The binder covers a patch of the bacterial divalent-cation tolerance protein CutA where helices, strands and loops meet, mixing acidic, aromatic and aliphatic side chains. It is an antibody Fv, numbered sequentially along each chain. All structures and effects here come from a computer model's assessment of the interface, not from measurement.

Target: MAEAVVAMTTTNTEREAKSLASLLVSKRCAACVQIVSKINSVYEWEGEIHSDQEYLLMIKTQEKLVDKVKNLIIENHSYEVPEFLVLPVVDSTEDYMNWICRVTK

Starting design, the first lead: VH: QVQLVQSGAEVKKPGSSVKVSCKASGYTFTSIRINWVRQAPGQGLEWMGRINPYSGSTDYNGKFKGRVTITADKSTSTAYMELSSLRSEDTAVYYCARGGMKPRALAYWGQGTLVTVSS VL: DIVMTQTPLSLPVTPGEPASISCRSSKSFDDDLGELFIYWYLQKPGQSPQLLIYQVSKRESGVPDRFSGSGSGTDFTLKISRVEAEDVGVYYCAQDLNGRPTFGGGTKVEIK

Here is the predicted structure of the unmutated complex.
């Protein structure tokens, strides 16, 4: 069975989120990118607590394509230190998994 | 407090090399990339390249390809820029700089190092 | 490389009057998220550059609100609503799309 993952990153604006999503799908390294709007991110950076409004990208792809997705995000992301986290898919439907594999390389 | 402290001014002959240091303090040295930017007298700013101090990975401005080498020493929290085959046109103030976590904009700059290339 | 063209090259101003600096890019920033990669720096006499504005219009911490940035596409503007003596220096626009920064040629603001 092919191994699927959900990769996650965040962006400052919806425009950036849409552009990254289009890039990933057009390069066939993601089957689907869902954009969750207007999340709030609270974090510490260099001794200070920050609170930002962001856009969360949930990127559906195969595990074997993670490095390609990561490199595209790093090259094209507006952040210096972008989030990039990968979660394993432990279960899915056969038809959905077949679709992910068919539309990604 | 984030600080980038550079080595002192240098006078070099054409054809030689210069290595400028940039010592970082006030943050985790490996957490963010260090950029190098130069400014010839009376001229604007020119990006030379950068290094990721964690991985050692570098990116260079193609104008300087083959002449610039950027390195980092994790143990001393120091980045270095070496420019070889120096010419009089390389006379400039050389800056190290870094951004913040989110905007890539260069928020923190070293004091600059004047490199004079003369015969 | 993306070329950033600034006008004017020199901008003598009377204290208390407004100033406006234009920056034009050789590449449109609409569809490539370029608005997120446009910055403004000030280099005061004898100092290192300092960040003023990031992402077209956001002021860096400690930057007075008399500085404002705007623009889209290929055209970007920095405005100073009332110039003060400490605002003298060379202003640079910059872009960092694809992680390859380029800078405008600079605009020298000076008191006349």
């Amino acid at each position: 069975m092919a191994e699927a993952v959900v990769a996650m990153t965040t962006t400052n604006t919806e425009r950036e989120a849409k552009s990254l999503a289009s890039l990933l799908v057009s390069k066939r390294c993601a089957a689907c990118v869902q954009i969750v709007s207007k999340i709030n991110s609270v974090y510490e950076w260099e001794g200070e607590i920050h609170s930002d409004q962001e856009y969360l990208l949930m990127i559906k792809t195969q595990e074997k394509l993670v490095d390609k997705v990561k490199n595209l995000i790093i090259e094209n992301h507006s952040y210096e230190v972008p989030e990039f986290l990968v979660l394993p898919v432990v279960d899915s439907t056969e038809d959905y998994m077949n679709w992910i594999c068919r539309v990604t390389k | 407090q984030v600080q980038l402290v550079q080595s002192g001014a240098e006078v070099k002959k054409p054809g030689s090399s210069v290595k400028v240091s940039c010592k970082a303090s006030g943050y985790t040295f490996t957490s963010i990339r260090i950029n190098w930017v130069r400014q010839a007298p009376g001229q604007g700013l020119e990006w030379m390249g950068r290094i990721n101090p964690y991985s050692g990975s570098t990116d260079y401005n193609g104008k300087f390809k083959g002449r610039v080498t950027i390195t980092a020493d994790k143990s001393t929290s120091t980045a270095y820029m070496e420019l070889s085959s120096l010419r009089s046109e390389d006379t400039a103030v050389y800056y190290c700089a870094r951004g913040g976590m989110k905007p890539r904009a260069l928020a923190y700059w070293g004091q600059g190092t004047l490199v004079t290339v003369s015969s | 490389d993306i070329v950033m063209t600034q006008t004017p090259l020199s901008l003598p101003v009377t204290p208390g009057e407004p100033a406006s600096i234009s920056c034009r890019s050789s590449k449109s920033f609409d569809d490539d998220l370029g608005e997120l990669f446009i910055y403004w720096y000030l280099q005061k006499p004898g100092q290192s550059p300092q960040l003023l504005i990031y992402q077209v219009s956001k002021r860096e911490s400690g930057v007075p609100d008399r500085f404002s940035g705007s623009g889209s596409g290929t055209d970007f503007t920095l405005k100073i609503s009332r110039v003060e003596a400490e605002d003298v220096g060379v202003y640079y626009c910059a872009q960092d799309l694809n992680g390859r920064p380029t800078f405008g040629g600079g605009t020298k603001v000076e008191i006349k």

## Design 1

Q: Light-chain Leu36 rests against CutA's Glu16 and Ser78, and light-chain Phe37 against its His77 and Ser78. What do Leu36→Phe and Phe37→Tyr do?

A: Computed binding goes down, so the starting design remains the current lead. The model cannot place the variant reliably. The added ring or hydroxyl may crowd the surface around CutA's Ser78.

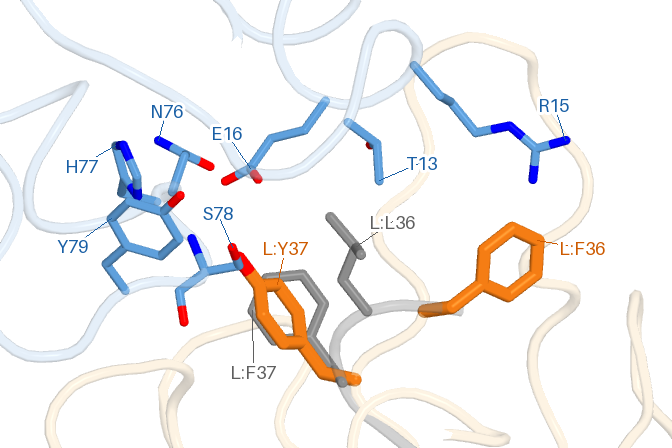
Light-chain Leu36→Phe and Phe37→Tyr are laid onto the earlier pose near CutA's Glu16, His77 and Ser78, with old side chains gray, new ones orange and target residues blue. These views use one predicted model apiece and draw its polar contacts as dashes; the text goes by what most predictions agree on, which may be fewer bonds.

## Design 2

Q: Light-chain Asp32 and Tyr54 have no steady target contact, while light-chain Lys58 grazes CutA's Asn12. What follows from Asp32→Pro, Tyr54→Trp and Lys58→Leu?

A: This design is predicted to bind better and becomes the current lead. Pro32 brushes CutA's Ser19, Trp54 just reaches its Asn12, Ser78 and Tyr79, and Leu58 still grazes Asn12. Light-chain Leu33 gains packing on CutA's Leu20 and Asn76, and light-chain Phe37 on Asn76. Proline may steady CDR-L1 while the larger ring extends the interface, but their shares cannot be separated.

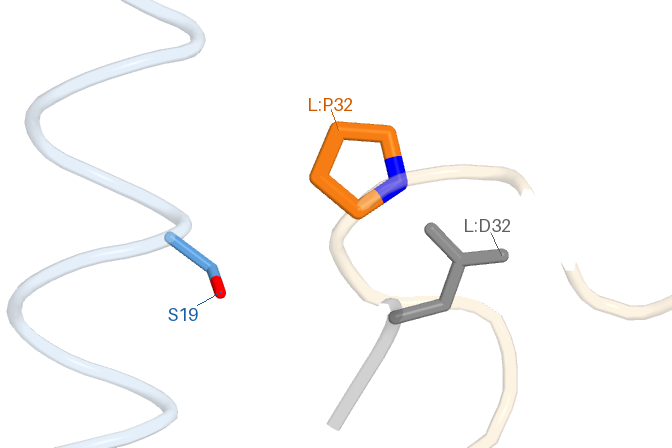
Light-chain Asp32→Pro is shown with CutA's Ser19.

## Design 3

Q: Neither heavy-chain Gly99 nor light-chain Val56 touches the target consistently. How do Gly99→Pro and Val56→Phe fare?

A: Computed binding falls sharply, and both are set aside. No dependable binding arrangement emerges, and with no direct contacts to lose at either position, the cause is unclear.

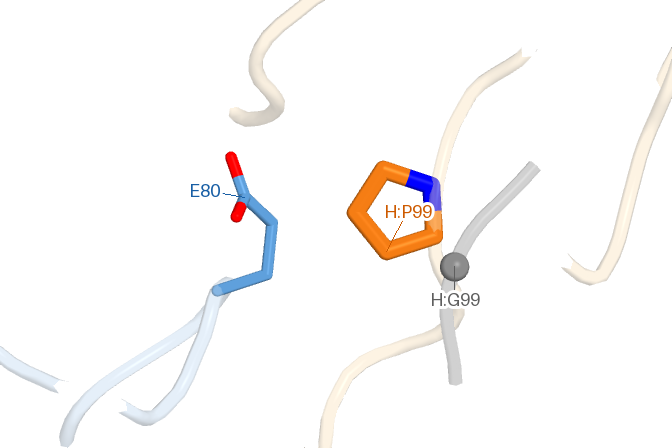
Heavy-chain Gly99→Pro is shown with CutA's Glu80.

## Design 4

Q: Heavy-chain Met101 packs against CutA's Tyr43 and Trp45. Heavy-chain Lys102 lies against the target's Tyr79 and forms salt bridges with its Asp52 and Glu54. Their backbones hydrogen-bond to the target's Glu80–Val81 stretch. What happens with Met101→Ala and Lys102→Glu?

A: The variant is predicted to bind far worse and is dropped. Its position on CutA is uncertain. Alanine is probably too short to cover the aromatic rings, and glutamate would face acids that repel it.

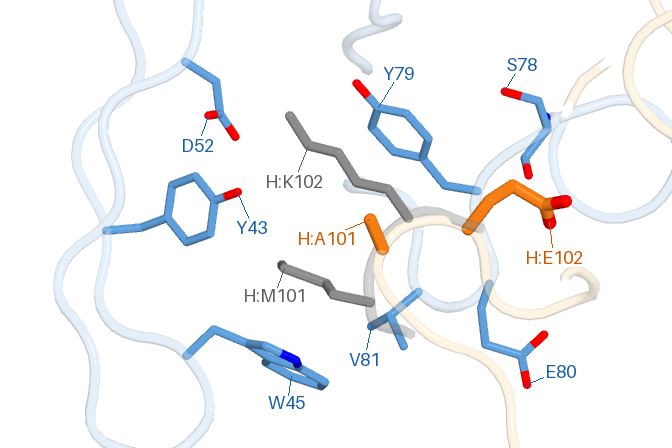
Heavy-chain Met101→Ala and Lys102→Glu are overlaid on the earlier pose by CutA's Tyr43, Trp45 and Asp52.

## Design 5

Q: Heavy-chain Arg104 hydrogen-bonds to the backbone of CutA's His77 and lies along its Tyr79 and Glu80. Light-chain Trp54 skims the target's Asn12, Ser78 and Tyr79. What comes of Arg104→Leu with Trp54→Phe?

A: A large drop in computed binding leaves the current lead in place. The model finds no convincing fit. Leucine's side chain cannot donate hydrogen bonds, a plausible cause, though the smaller ring may contribute.

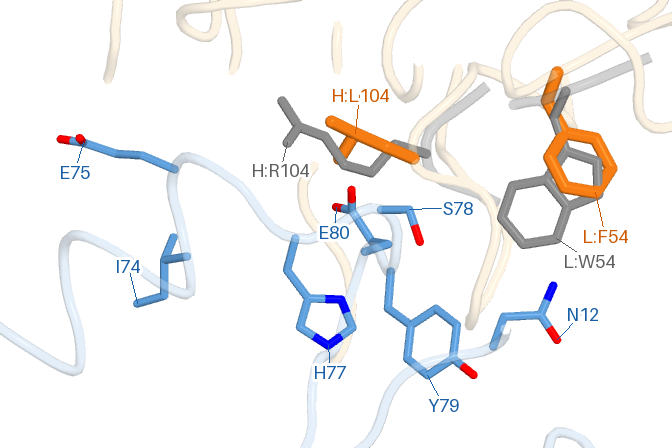
Heavy-chain Arg104→Leu and light-chain Trp54→Phe appear with CutA's Asn12, His77, Tyr79 and Glu80.

## Design 6

Q: Light-chain Leu33 nestles among CutA's Ser19, Leu20, Leu23 and Asn76, and light-chain Leu36 meets its Glu16 and Ser78. Light-chain Gln55 hydrogen-bonds to the target's Asn12 and Ser78. What do Leu33→Thr, Leu36→Val and Gln55→His do?

A: They are predicted to bind much worse, and none is kept. The complex has no well-defined arrangement. Shorter, beta-branched side chains may fall short of the surface, and histidine may not reproduce glutamine's hydrogen bonds.

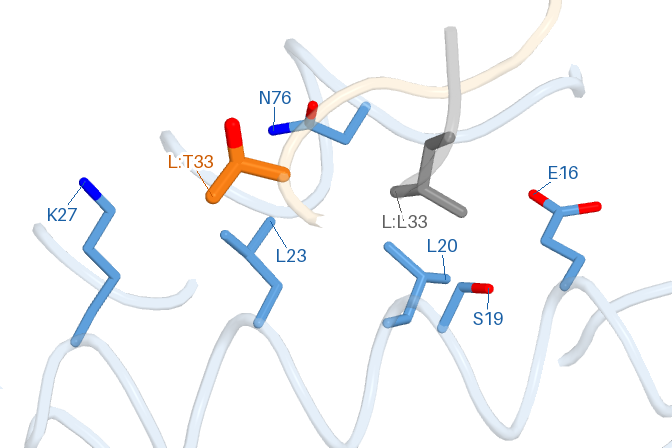
Light-chain Leu33→Thr is laid onto the earlier pose near CutA's Ser19, Leu20, Leu23 and Asn76.

## Design 7

Q: Light-chain Gly34 and Val56 make no regular contact with CutA. What is the effect of Gly34→Ala and Val56→Phe?

A: Computed binding goes up, making this the current lead. Ala34 still has no steady contact, but Phe56 packs against CutA's Arg15, and heavy-chain Val2 now meets its Glu46. An aromatic ring suits arginine's flat, charged end, and alanine may stiffen the loop. Phe56 also appeared in Design 3, so its effect seems to depend on the accompanying substitution.

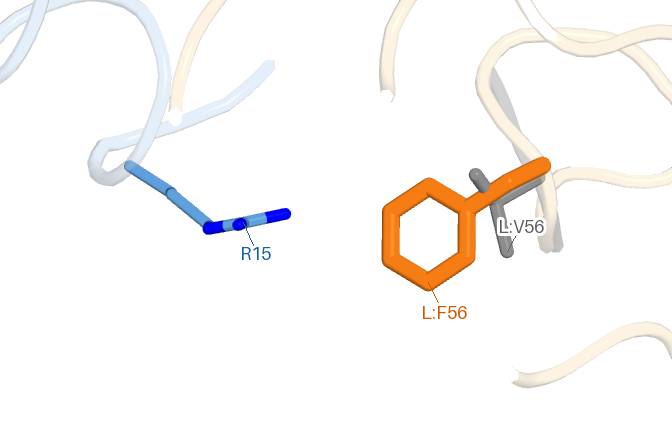
Light-chain Val56→Phe is shown beside CutA's Arg15.

## Design 8

Q: Heavy-chain Gly100 lightly touches CutA's Glu80, and light-chain Pro32 brushes its Arg15 and Ser19. How do Gly100→Ser and Pro32→Asp compare?

A: Computed binding is essentially unchanged, and the current lead stays. Ser100 hydrogen-bonds to CutA's Trp45 and Asp32 forms a salt bridge with its Arg15, while heavy-chain Val2 loses Glu46. The new polar bonds may only repay the cost of displacing water.

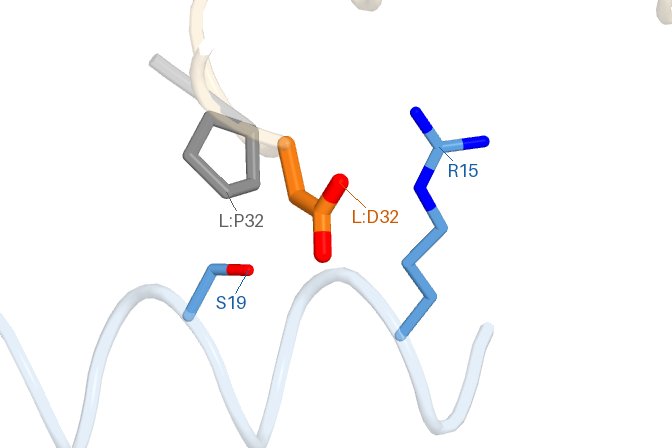
Light-chain Pro32→Asp appears with CutA's Arg15 and Ser19.

## Design 9

Q: Heavy-chain Tyr108 grazes CutA's Glu46, and light-chain Phe56 leans on its Arg15. What do Tyr108→Arg and Phe56→Asp bring?

A: The design is predicted to bind worse and is not adopted. Arg108 forms a salt bridge with CutA's Glu46, but Asp56 finds no steady partner, and light-chain Leu33 loses the target's Leu20. The lost packing probably outweighs the added charge pair.

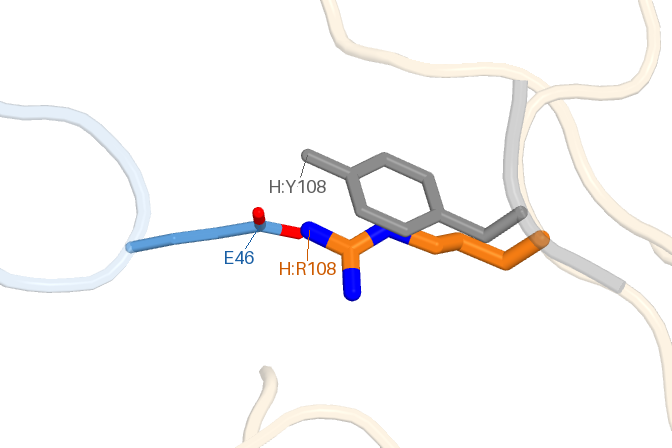
Heavy-chain Tyr108→Arg is shown with CutA's Glu46.

## Design 10

Q: Light-chain Pro32 skims CutA's Arg15 and Ser19, while light-chain Leu33 sits against its Ser19, Leu20, Leu23 and Asn76. What about Pro32→Asp with Leu33→Tyr?

A: Computed binding goes down, so neither is carried forward. Asp32 makes a backbone hydrogen bond with CutA's Arg15, and heavy-chain Arg104 gains its Ser78. Tyr33, however, only brushes Ser19 and Asn76, leaving both target leucines. Since Asp32 was tolerated in Design 8, the bulky tyrosine is the likelier cause.

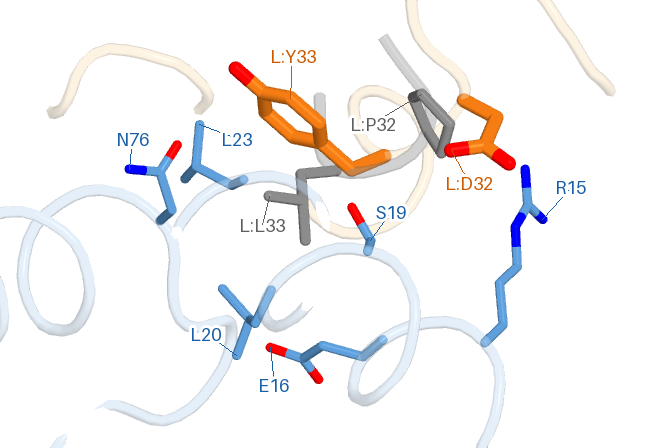
Light-chain Pro32→Asp and Leu33→Tyr appear with CutA's Arg15, Ser19, Leu20, Leu23 and Asn76.

## Design 11

Q: Light-chain Trp54 now packs against CutA's Ser78 and Tyr79, and light-chain Gln55 hydrogen-bonds to its Asn12 and Ser78. How do Trp54→Ser and Gln55→Tyr fare?

A: This pair is predicted to bind worse, and the current lead holds. Ser54 has no steady contact, and Tyr55 merely grazes CutA's Asn12, Ser78 and Tyr79. Heavy-chain Lys102 gains a hydrogen bond to Tyr79, but packing on the target's Leu20, Glu46 and Asn76 is lost. Shifting the ring along by one position apparently replaces neither tryptophan's bulk nor glutamine's bonds.

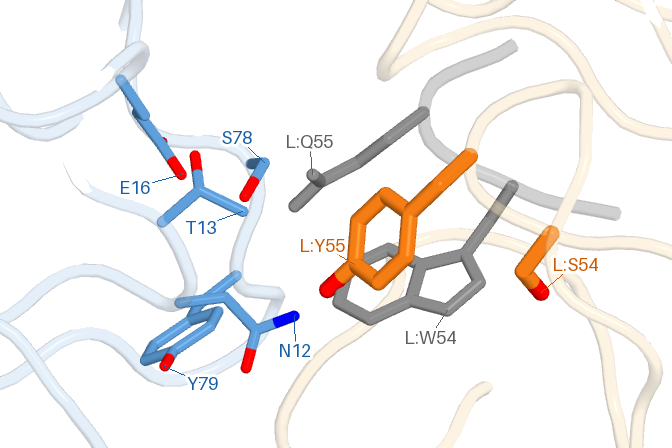
Light-chain Trp54→Ser and Gln55→Tyr are drawn with CutA's Asn12, Ser78 and Tyr79.

## Design 12

Q: Heavy-chain Ser31 brushes CutA's Trp45 and Val81. Heavy-chain Met101 covers its Tyr43 and Trp45 and pairs with the backbone of Glu80 and Val81. Light-chain Trp54 rests on the target's Ser78 and Tyr79. What follows from Ser31→Asn, Met101→Asn and Trp54→Tyr?

A: Computed binding declines, and all three are discarded. Both asparagines pack against CutA's Trp45, and heavy-chain Lys102 gains its Tyr43. Asn101 hydrogen-bonds to Tyr43 and Trp45 but lacks the backbone pairing, while Tyr54 only grazes the target's Asn12. Polar bonds may be a poor exchange for that pairing and the nonpolar coverage.

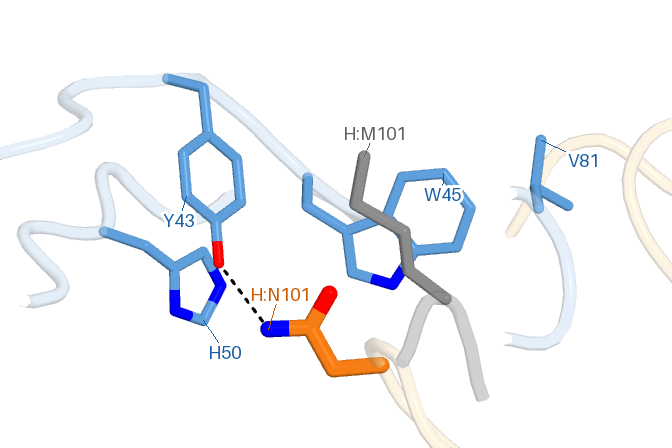
Heavy-chain Met101→Asn is shown with CutA's Tyr43, Trp45 and Val81.

## Design 13

Q: Heavy-chain Arg104 hydrogen-bonds to the backbone of CutA's Ile74 and His77. Light-chain Leu33 contacts its Ser19, Leu20, Leu23 and Asn76. What do Arg104→Leu and Leu33→Met do?

A: Computed binding goes down steeply, and the current lead is retained. Leu104 packs against CutA's Glu80 without arginine's hydrogen bonds, while Met33 keeps the old contacts except Leu23. Heavy-chain Arg33 gains a backbone hydrogen bond with Glu80, and light-chain Phe37 loses the target's Asn76. Design 5 shares Arg104→Leu and a large drop, which points toward the missing arginine without isolating it.

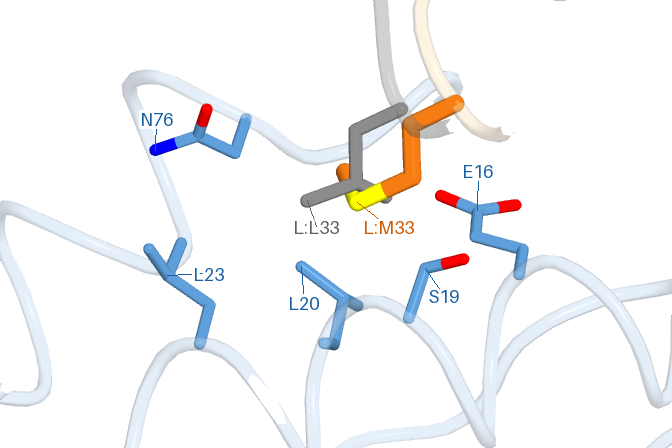
Light-chain Leu33→Met appears with CutA's Ser19, Leu20, Leu23 and Asn76.

## Design 14

Q: Heavy-chain Ile32 lies against CutA's Trp45, and heavy-chain Arg98 forms a salt bridge with its Glu46. What results from Ile32→Leu and Arg98→His?

A: The variant is predicted to bind far worse and is left behind. The model cannot settle on a placement. Histidine, shorter and mostly uncharged, probably cannot sustain the salt bridge, and leucine's different branching may also matter.

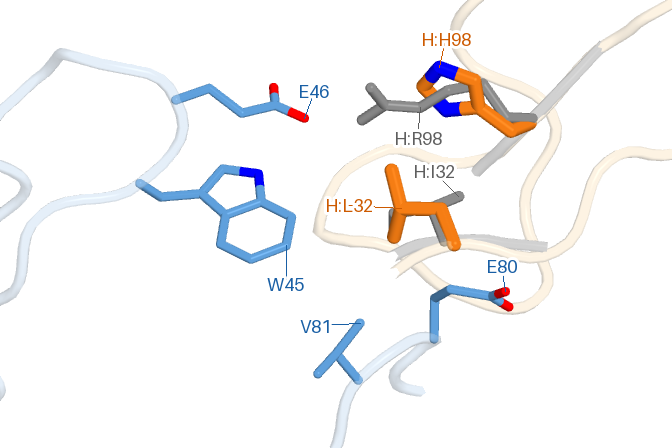
Heavy-chain Ile32→Leu and Arg98→His are overlaid on the earlier pose near CutA's Trp45 and Glu46.

## Design 15

Q: Light-chain Glu35 forms a salt bridge with CutA's Arg15, and light-chain Gly99 has no steady target contact. How do Glu35→Ile and Gly99→Arg fare?

A: Computed binding rises, and this becomes the current lead. Ile35 only brushes CutA's Arg15, but Arg99 forms a salt bridge with its Glu80, and light-chain Pro32 settles against its Ser19. A charge pair at Glu80 may be worth more than one at Arg15, though the substitutions are not tested separately.

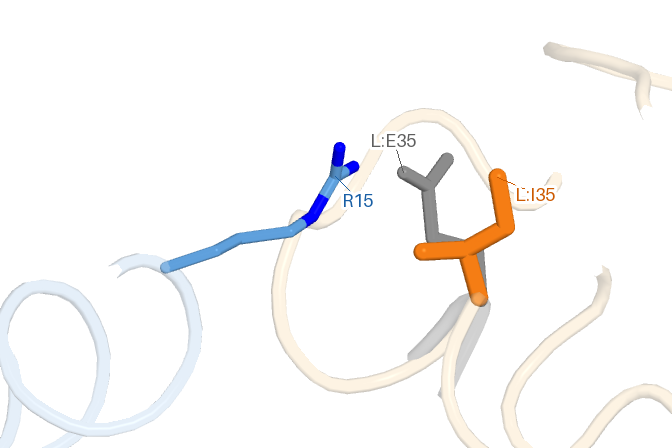
Light-chain Glu35→Ile is shown beside CutA's Arg15.

## Design 16

Q: Heavy-chain Gly99 and light-chain Glu60 both lack a consistent contact with CutA. What happens with Gly99→Pro and Glu60→Ala?

A: The design is predicted to bind better and takes over as the current lead. Pro99 packs against CutA's Glu80, heavy-chain Ile32 regains packing on its Trp45, and Ala60 makes no steady contact. Proline may brace CDR-H3, and removing a negative charge may suit this acidic site. The same proline was in Design 3, so its effect appears to depend on context.

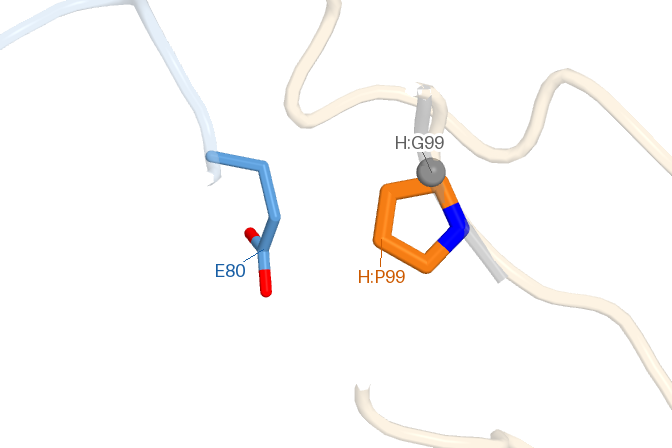
Heavy-chain Gly99→Pro appears with CutA's Glu80.

## The final design

Design 16 is the best overall, combining the substitutions of Designs 2, 7, 15 and 16. It is predicted to bind far better than the start, with a confidently modelled interface.

Final sequence: VH: QVQLVQSGAEVKKPGSSVKVSCKASGYTFTSIRINWVRQAPGQGLEWMGRINPYSGSTDYNGKFKGRVTITADKSTSTAYMELSSLRSEDTAVYYCARPGMKPRALAYWGQGTLVTVSS VL: DIVMTQTPLSLPVTPGEPASISCRSSKSFDDPLAILFIYWYLQKPGQSPQLLIWQFSLRASGVPDRFSGSGSGTDFTLKISRVEAEDVGVYYCAQDLNRRPTFGGGTKVEIK

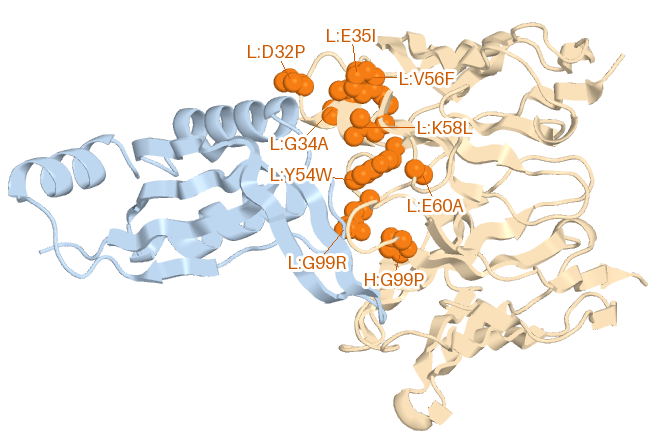
The whole final complex shows CutA in pale blue, the binder in pale orange and side chains that differ from the start as orange spheres.

## What CutA wants from a binder

The predictions favor long, positively charged side chains facing CutA's acids: heavy-chain Arg98 at Glu46, heavy-chain Lys102 at Asp52 and Glu54, and heavy-chain Arg33 and light-chain Arg99 at Glu80. Heavy-chain Arg104 supplies hydrogen bonds to the target's backbone at Ile74 and His77. Heavy-chain Met101 offers a flexible, nonpolar cover for CutA's Tyr43 and Trp45, with backbone pairing alongside.

On the light chain, they favor leucine at 33 against the target's Leu20 and Leu23, and Leu36, Phe37, Trp54 and hydrogen-bonding Gln55 around its Ser78. Light-chain Phe56 provides a ring for CutA's Arg15. Prolines at light-chain 32 and heavy-chain 99 can suit the loops, depending on context.

The predictions argue against removing or reversing those positive charges, resizing the well-fitted leucines, shrinking the tryptophan, or trading packing for extra polar bonds. Because every design changes several residues, these preferences remain inferences from combinations.